# A nanobody meets a receiver protein, side chain by side chain

Our target is a response regulator receiver protein from Caenispirillum: MPSAAPSFPGLRVLLAEDNWSIALTMSTMLEDWGCTVVSVAADCASAEDLAATADADCAVLDIELLDGLCYSAAERAAARGMAVIFTSGYDTPPDLPPALRDTPWLVKPVAPAHLQRALQSLLETRNA

Our starting binder is a nanobody of 124 residues: EVQLVESGGGLVRAGGSLRLSCAASLRRVELRNAVVGWFRQDPGKEREFVAAIRWSDGDTSYPDSVKGRFTISKDNARNAVYLQMNNLKPEDTAVYYCAVLARPPDSPPIQHYWGQGTQVTVSS

Numbering runs sequentially along each chain, without any antibody scheme. Every structure and outcome here is a computer model's reading of the interface, and none comes from an experiment.

The site centres on a target helix bearing Trp20, Ala23, Leu24, Thr25, Ser27 and Thr28, followed by the acidic Glu31 and Asp32. Beside it runs a target loop with Val38, Ser39 and Val40. The binder's CDR1 and CDR2 loops gather around Trp20, its framework lies along the helix, and its CDR3 reaches both helix and loop.

## The helix near Trp20 and Leu24

Our first change is leucine 101 to serine, in the binder's CDR3, and the predicted effect is a looser hold. Leu101 rests against the target's Ala23 and Leu24, whereas the serine variant cannot be placed reliably on the target. A small polar side chain probably covers this nonpolar patch poorly. We keep the starting design.

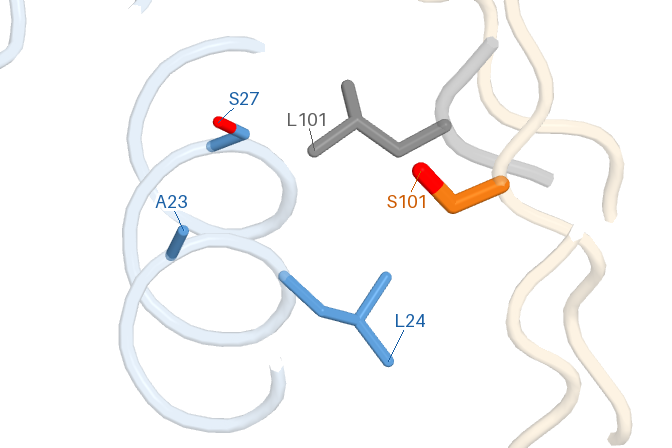
Leucine 101 to serine beside the target's Ala23, Leu24 and Ser27, with the old side chain gray, the new one orange and target residues blue. Here and below, any dashes link polar atoms that lie close in one sampled model; the discussion ignores those that don't recur across predictions.

The next step pairs arginine 54 to tyrosine with aspartate 59 to leucine in CDR2, and is predicted to be strongly unfavorable for binding. Both original residues lie against the target's Trp20, and Asp59 also hydrogen-bonds to it. Afterwards, no convincing arrangement emerges. Leucine's side chain cannot make that bond, but either substitution could be responsible, and we keep neither.

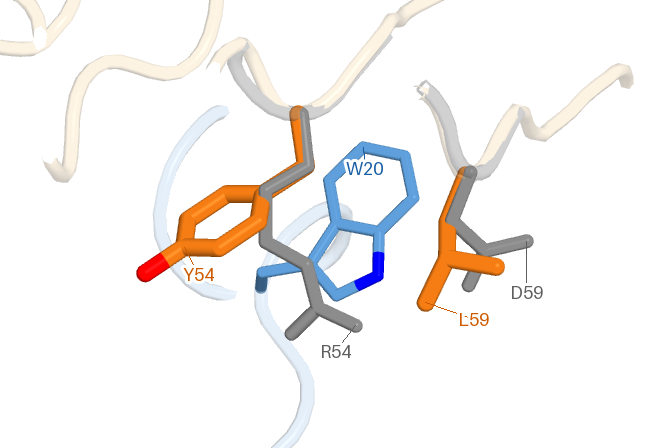
Arginine 54 to tyrosine and aspartate 59 to leucine around the target's Trp20, with the variant laid onto the earlier pose.

Given proline 104 to leucine and histidine 112 to leucine, both in CDR3, computed binding rises sharply. Position 104 makes no lasting contact with the target before or after. His112 touches the target's Ser27, Thr28 and Glu31, hydrogen-bonding to Thr28 and Glu31, while Leu112 simply sits against Ser27 and Thr28.

Elsewhere in the binder, Glu46 now meets the target's Asp32, Arg47 adds a backbone hydrogen bond with that aspartate, and Phe49 reaches the target's Thr25. The binder's Ser61 loses its bond to the target's Ser21. Perhaps the framework settles better along the helix, though we cannot divide the credit between the leucines. Both go into the best design so far.

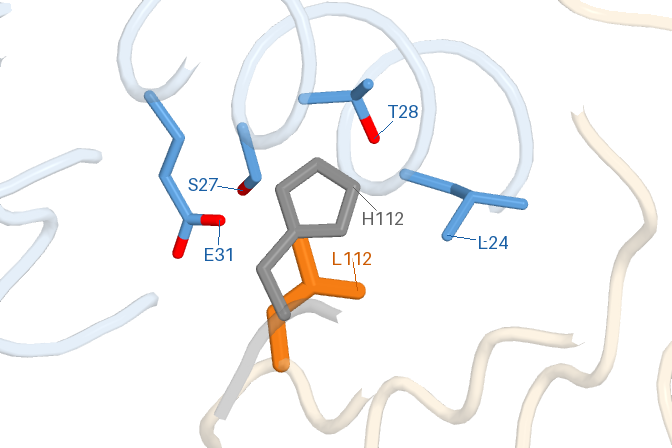
Histidine 112 to leucine among the target's Leu24, Ser27, Thr28 and Glu31.

## CDR2 and the indole ring

Now the change is aspartate 59 to glutamate, and the modelled hold is neither tighter nor looser. Like aspartate, glutamate touches the target's Trp20 and hydrogen-bonds to it, so a carboxylate seems to serve at either length. Aspartate stays in the best design so far.

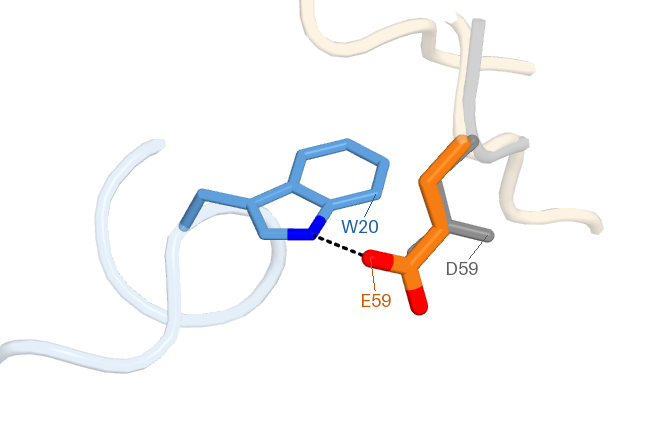
Aspartate 59 to glutamate next to the target's Trp20.

Arginine 54 to aspartate is computed to be highly unfavorable for binding. Arginine lies against the target's Trp20, which aspartate only grazes. The binder also loses the hydrogen bond from Asp59 to that tryptophan, the backbone bond from Ile110 to the target's Val40, and the contact of Glu46 with the target's Asp32. A long, positive side chain probably suits the electron-rich indole ring better than a short, negative one. Arginine remains.

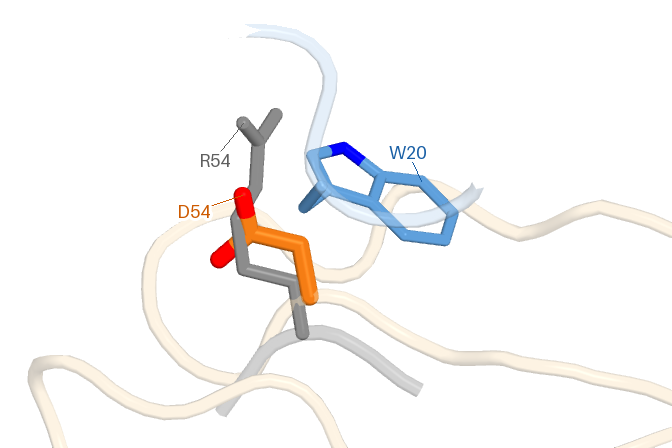
Arginine 54 to aspartate beside the target's Trp20.

With aspartate 59 to glutamate and, in CDR3, glutamine 111 to leucine, predicted binding rises. Glu59 preserves the contacts with the target's Trp20. Where Gln111 hardly reaches the target's Val38, Leu111 nestles against it, and the binder's Ile110 gains a backbone hydrogen bond to the target's Ser39. Since glutamate alone is neutral, the gain probably comes from the leucine, by itself or in combination. We carry both forward.

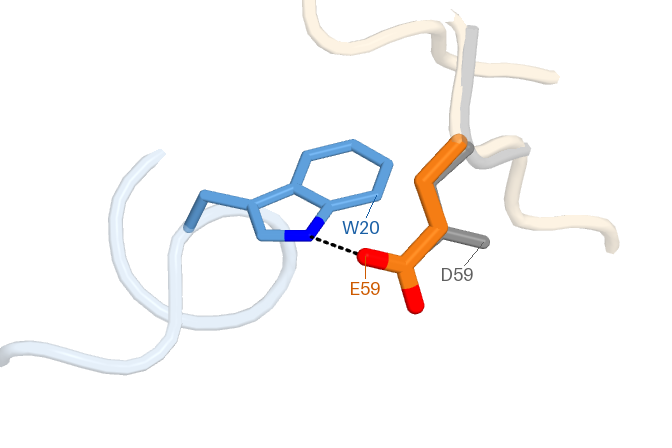
Aspartate 59 to glutamate, one of this step's substitutions, at the target's Trp20.

Next we change arginine 54 to serine, and the expected hold is much looser. Serine finds no consistent partner on the target, and the binder shifts. Its Ala52 and Glu59 both come away from the target's Trp20, and the glutamate's hydrogen bond goes too. This suggests that arginine helps seat the whole of CDR2 around the ring, so we retain it.

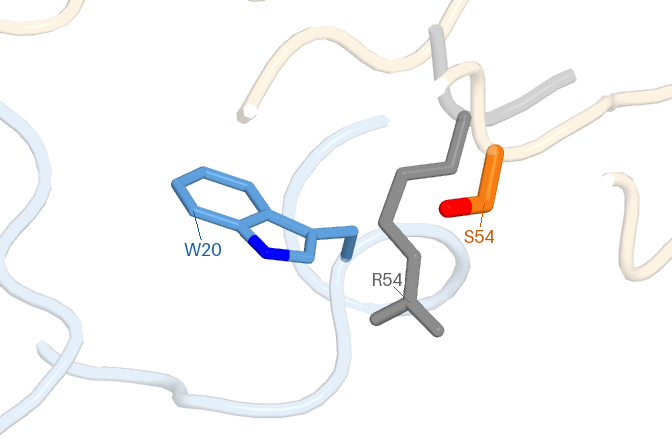
Arginine 54 to serine, shown with the target's Trp20.

## Along the face of the helix

Alanine 99 to valine, in CDR3, is unfavorable for predicted binding. Alanine only brushes the target's Leu24, while valine presses against it, but the binder's Glu46 loses touch with the target's Asp32. The extra bulk may nudge the framework out of place, so a new local contact need not improve the whole interface. We stay with alanine.

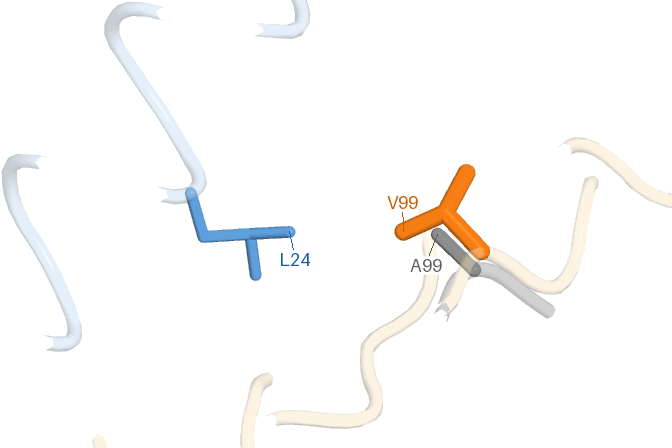
Alanine 99 to valine opposite the target's Leu24.

Given glycine 37 to aspartate in CDR1 and leucine 101 to phenylalanine in CDR3, modelled binding drops steeply. Beforehand, Gly37 just reaches the target's Leu24, and Leu101 covers that residue and the neighbouring Ala23. The variant has no dependable placement. A charge beside a nonpolar patch could be costly, as could an oversized ring, and this step cannot separate them. Both are discarded.

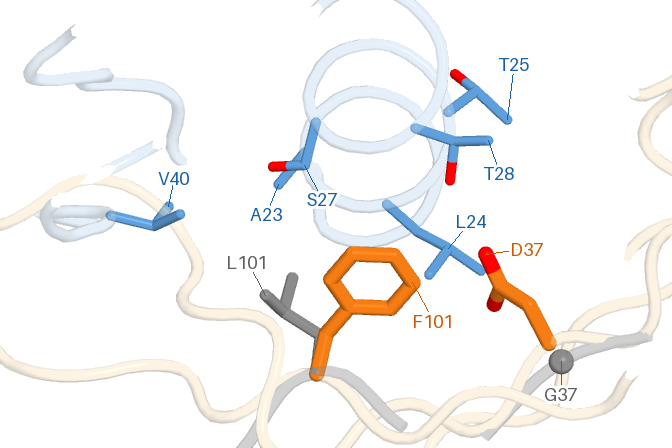
Glycine 37 to aspartate and leucine 101 to phenylalanine, overlaid on the earlier pose near the target's Ala23, Leu24, Thr28 and Val40.

Here the changes are threonine 60 to serine in CDR2 and leucine 112 to phenylalanine in CDR3, and the computed hold is far looser. Thr60 skims the target's Trp20, and serine has no stable contact. In the best design so far, Leu112 meets the target's Ser27, Thr28 and Glu31. Phenylalanine adds the target's Leu24, and the binder's Pro109 picks up the target's Leu50.

However, the binder's Glu46 and Phe49 leave the target's Asp32 and Thr25 respectively, and its Glu59 no longer bonds to the tryptophan. The larger ring may wedge the surfaces apart, although serine could contribute. Neither is kept.

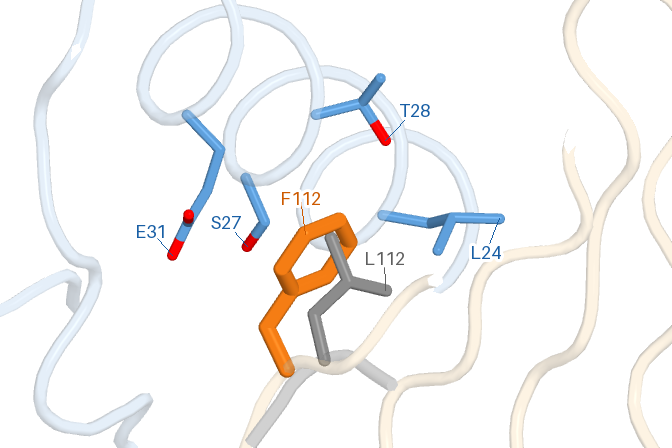
Leucine 112 to phenylalanine among the target's Leu24, Ser27, Thr28 and Glu31.

Alanine 52 to tyrosine together with serine 61 to tyrosine is predicted to be very unfavorable for binding. The small CDR2 residues both touch the target's Trp20, and with the tyrosines the binder's position becomes uncertain. There is probably too little room for both new rings around the indole. We keep the small residues.

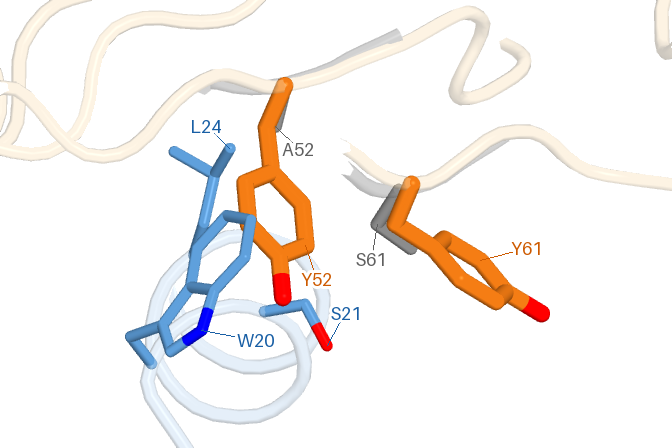
Alanine 52 to tyrosine and serine 61 to tyrosine, superimposed on the earlier pose by the target's Trp20, Ser21 and Leu24.

With glycine 37 to glutamine and arginine 54 to isoleucine, expected binding falls a long way. The glycine sits at the edge of the target's Leu24 and the arginine against its Trp20, but the variant gives no trustworthy complex to inspect. Losing arginine may be enough, judging from earlier steps, so we learn little about glutamine itself. We set both aside.

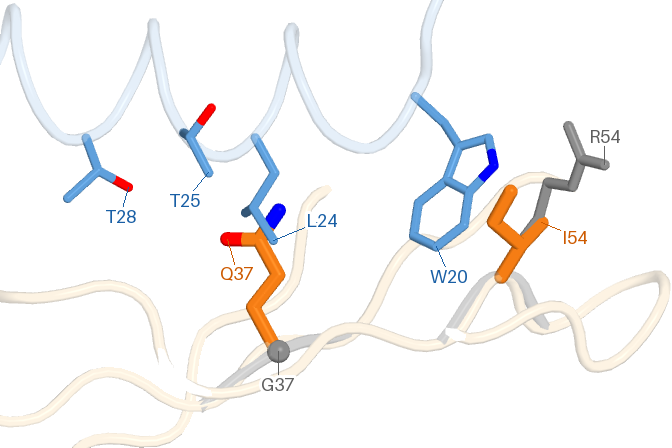
Glycine 37 to glutamine and arginine 54 to isoleucine, laid onto the earlier pose with the target's Trp20, Leu24, Thr25 and Thr28.

## Between the helix and the neighbouring loop

Now we change valine 35 to isoleucine in CDR1 and leucine 111 to tyrosine in CDR3. The predicted hold is much looser. Isoleucine touches the target's Trp20 and Leu24 just as valine does, while tyrosine retains little of leucine's contact with the target's Val38. Farther away, the binder's Glu46 parts from the target's Asp32 and Trp33, and its Arg47 loses the backbone bond with that aspartate. Either larger side chain might disturb the fit, and neither goes forward.

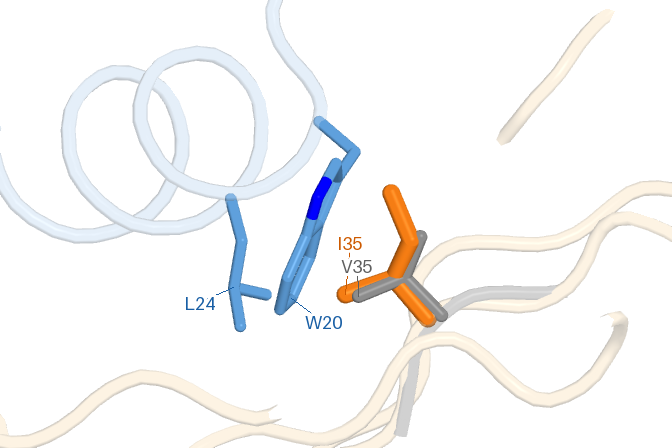
Valine 35 to isoleucine against the target's Trp20 and Leu24.

Leucine 101 to valine is strongly unfavorable for modelled binding. Leucine spans the target's Ala23 and Leu24, and with valine the model cannot settle on a binding position. Being nonpolar is apparently insufficient without leucine's reach and shape. The contacts do not explain why valine costs more than serine does in the starting design. Leucine stays.

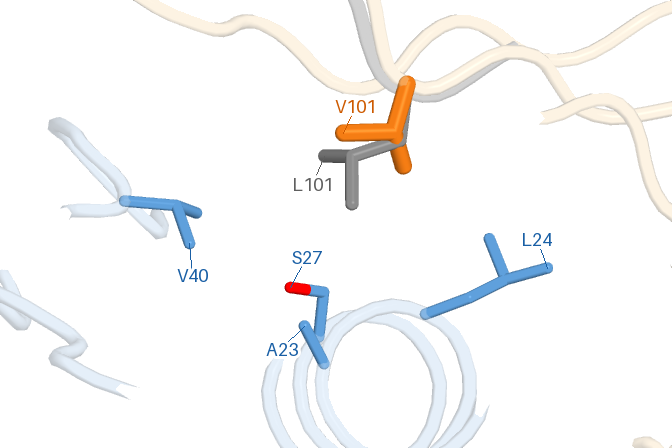
Leucine 101 to valine near the target's Ala23, Leu24, Ser27 and Val40.

Given proline 109 to glutamine, in CDR3, computed binding rises. Proline leans on the target's Ser39. Glutamine keeps that contact and adds a hydrogen bond to the backbone of the target's Val38, something proline's side chain cannot offer. The binder's Arg47 also gains a salt bridge with the target's Glu31, and its Pro108 meets the target's Leu50. These gains seem to outweigh the binder's Leu111 and Leu112 leaving the target's Val38 and Thr28 respectively. We keep the glutamine.

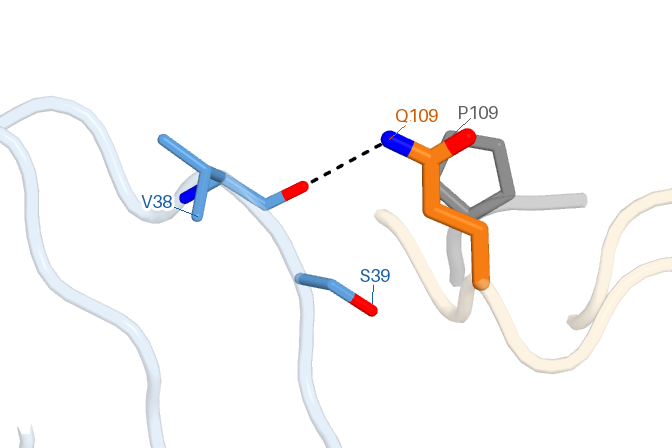
Proline 109 to glutamine alongside the target's Val38 and Ser39.

## The interface as a whole

The best design overall carries Glu59, Leu104, Gln109, Leu111 and Leu112, and is predicted to bind far better than the start, with a confidently modelled interface.

Here is its sequence: EVQLVESGGGLVRAGGSLRLSCAASLRRVELRNAVVGWFRQDPGKEREFVAAIRWSDGETSYPDSVKGRFTISKDNARNAVYLQMNNLKPEDTAVYYCAVLARLPDSPQILLYWGQGTQVTVSS

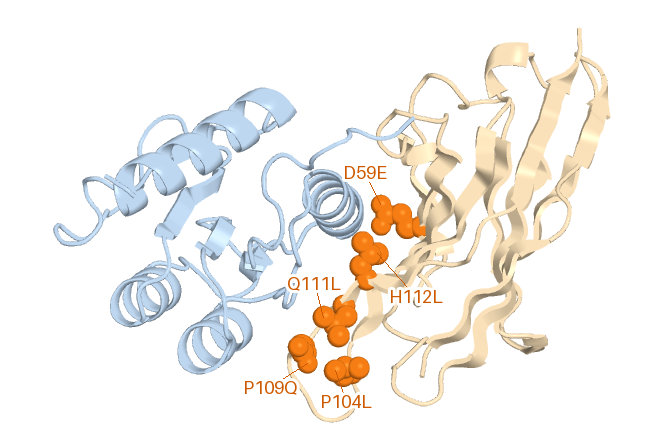
The whole final complex, with the target pale blue, the binder pale orange and side chains that differ from the start as orange spheres.

So what does this target want? Around its Trp20, the predictions favor a binder with arginine at 54, a carboxylate of either length at 59, and small residues at 52 and 61. Over its Ala23 and Leu24, they favor leucine at 101, with the binder's Val35 nearby and alanine left at 99.

Farther along the helix, the favored design uses leucine at 112, which arrives together with Leu104. The binder's Phe39, Phe49 and Trp114 supply aromatic surfaces, and its Arg47 pairs with the target's Glu31 and Asp32, though no step tests those framework residues. At the target's loop, the predictions favor glutamine at 109 for hydrogen bonding, backbone pairing through Ile110, and probably leucine at 111.

They disfavor shortening the side chain at 54 or 101 and enlarging it at 99. Less certainly, because the substitutions come in pairs, they disfavor replacing Gly37 or placing aromatic rings at 52, 61, 101, 111 or 112. Above all, they favor added contacts that leave CDR2 seated on the tryptophan and the framework seated on the helix.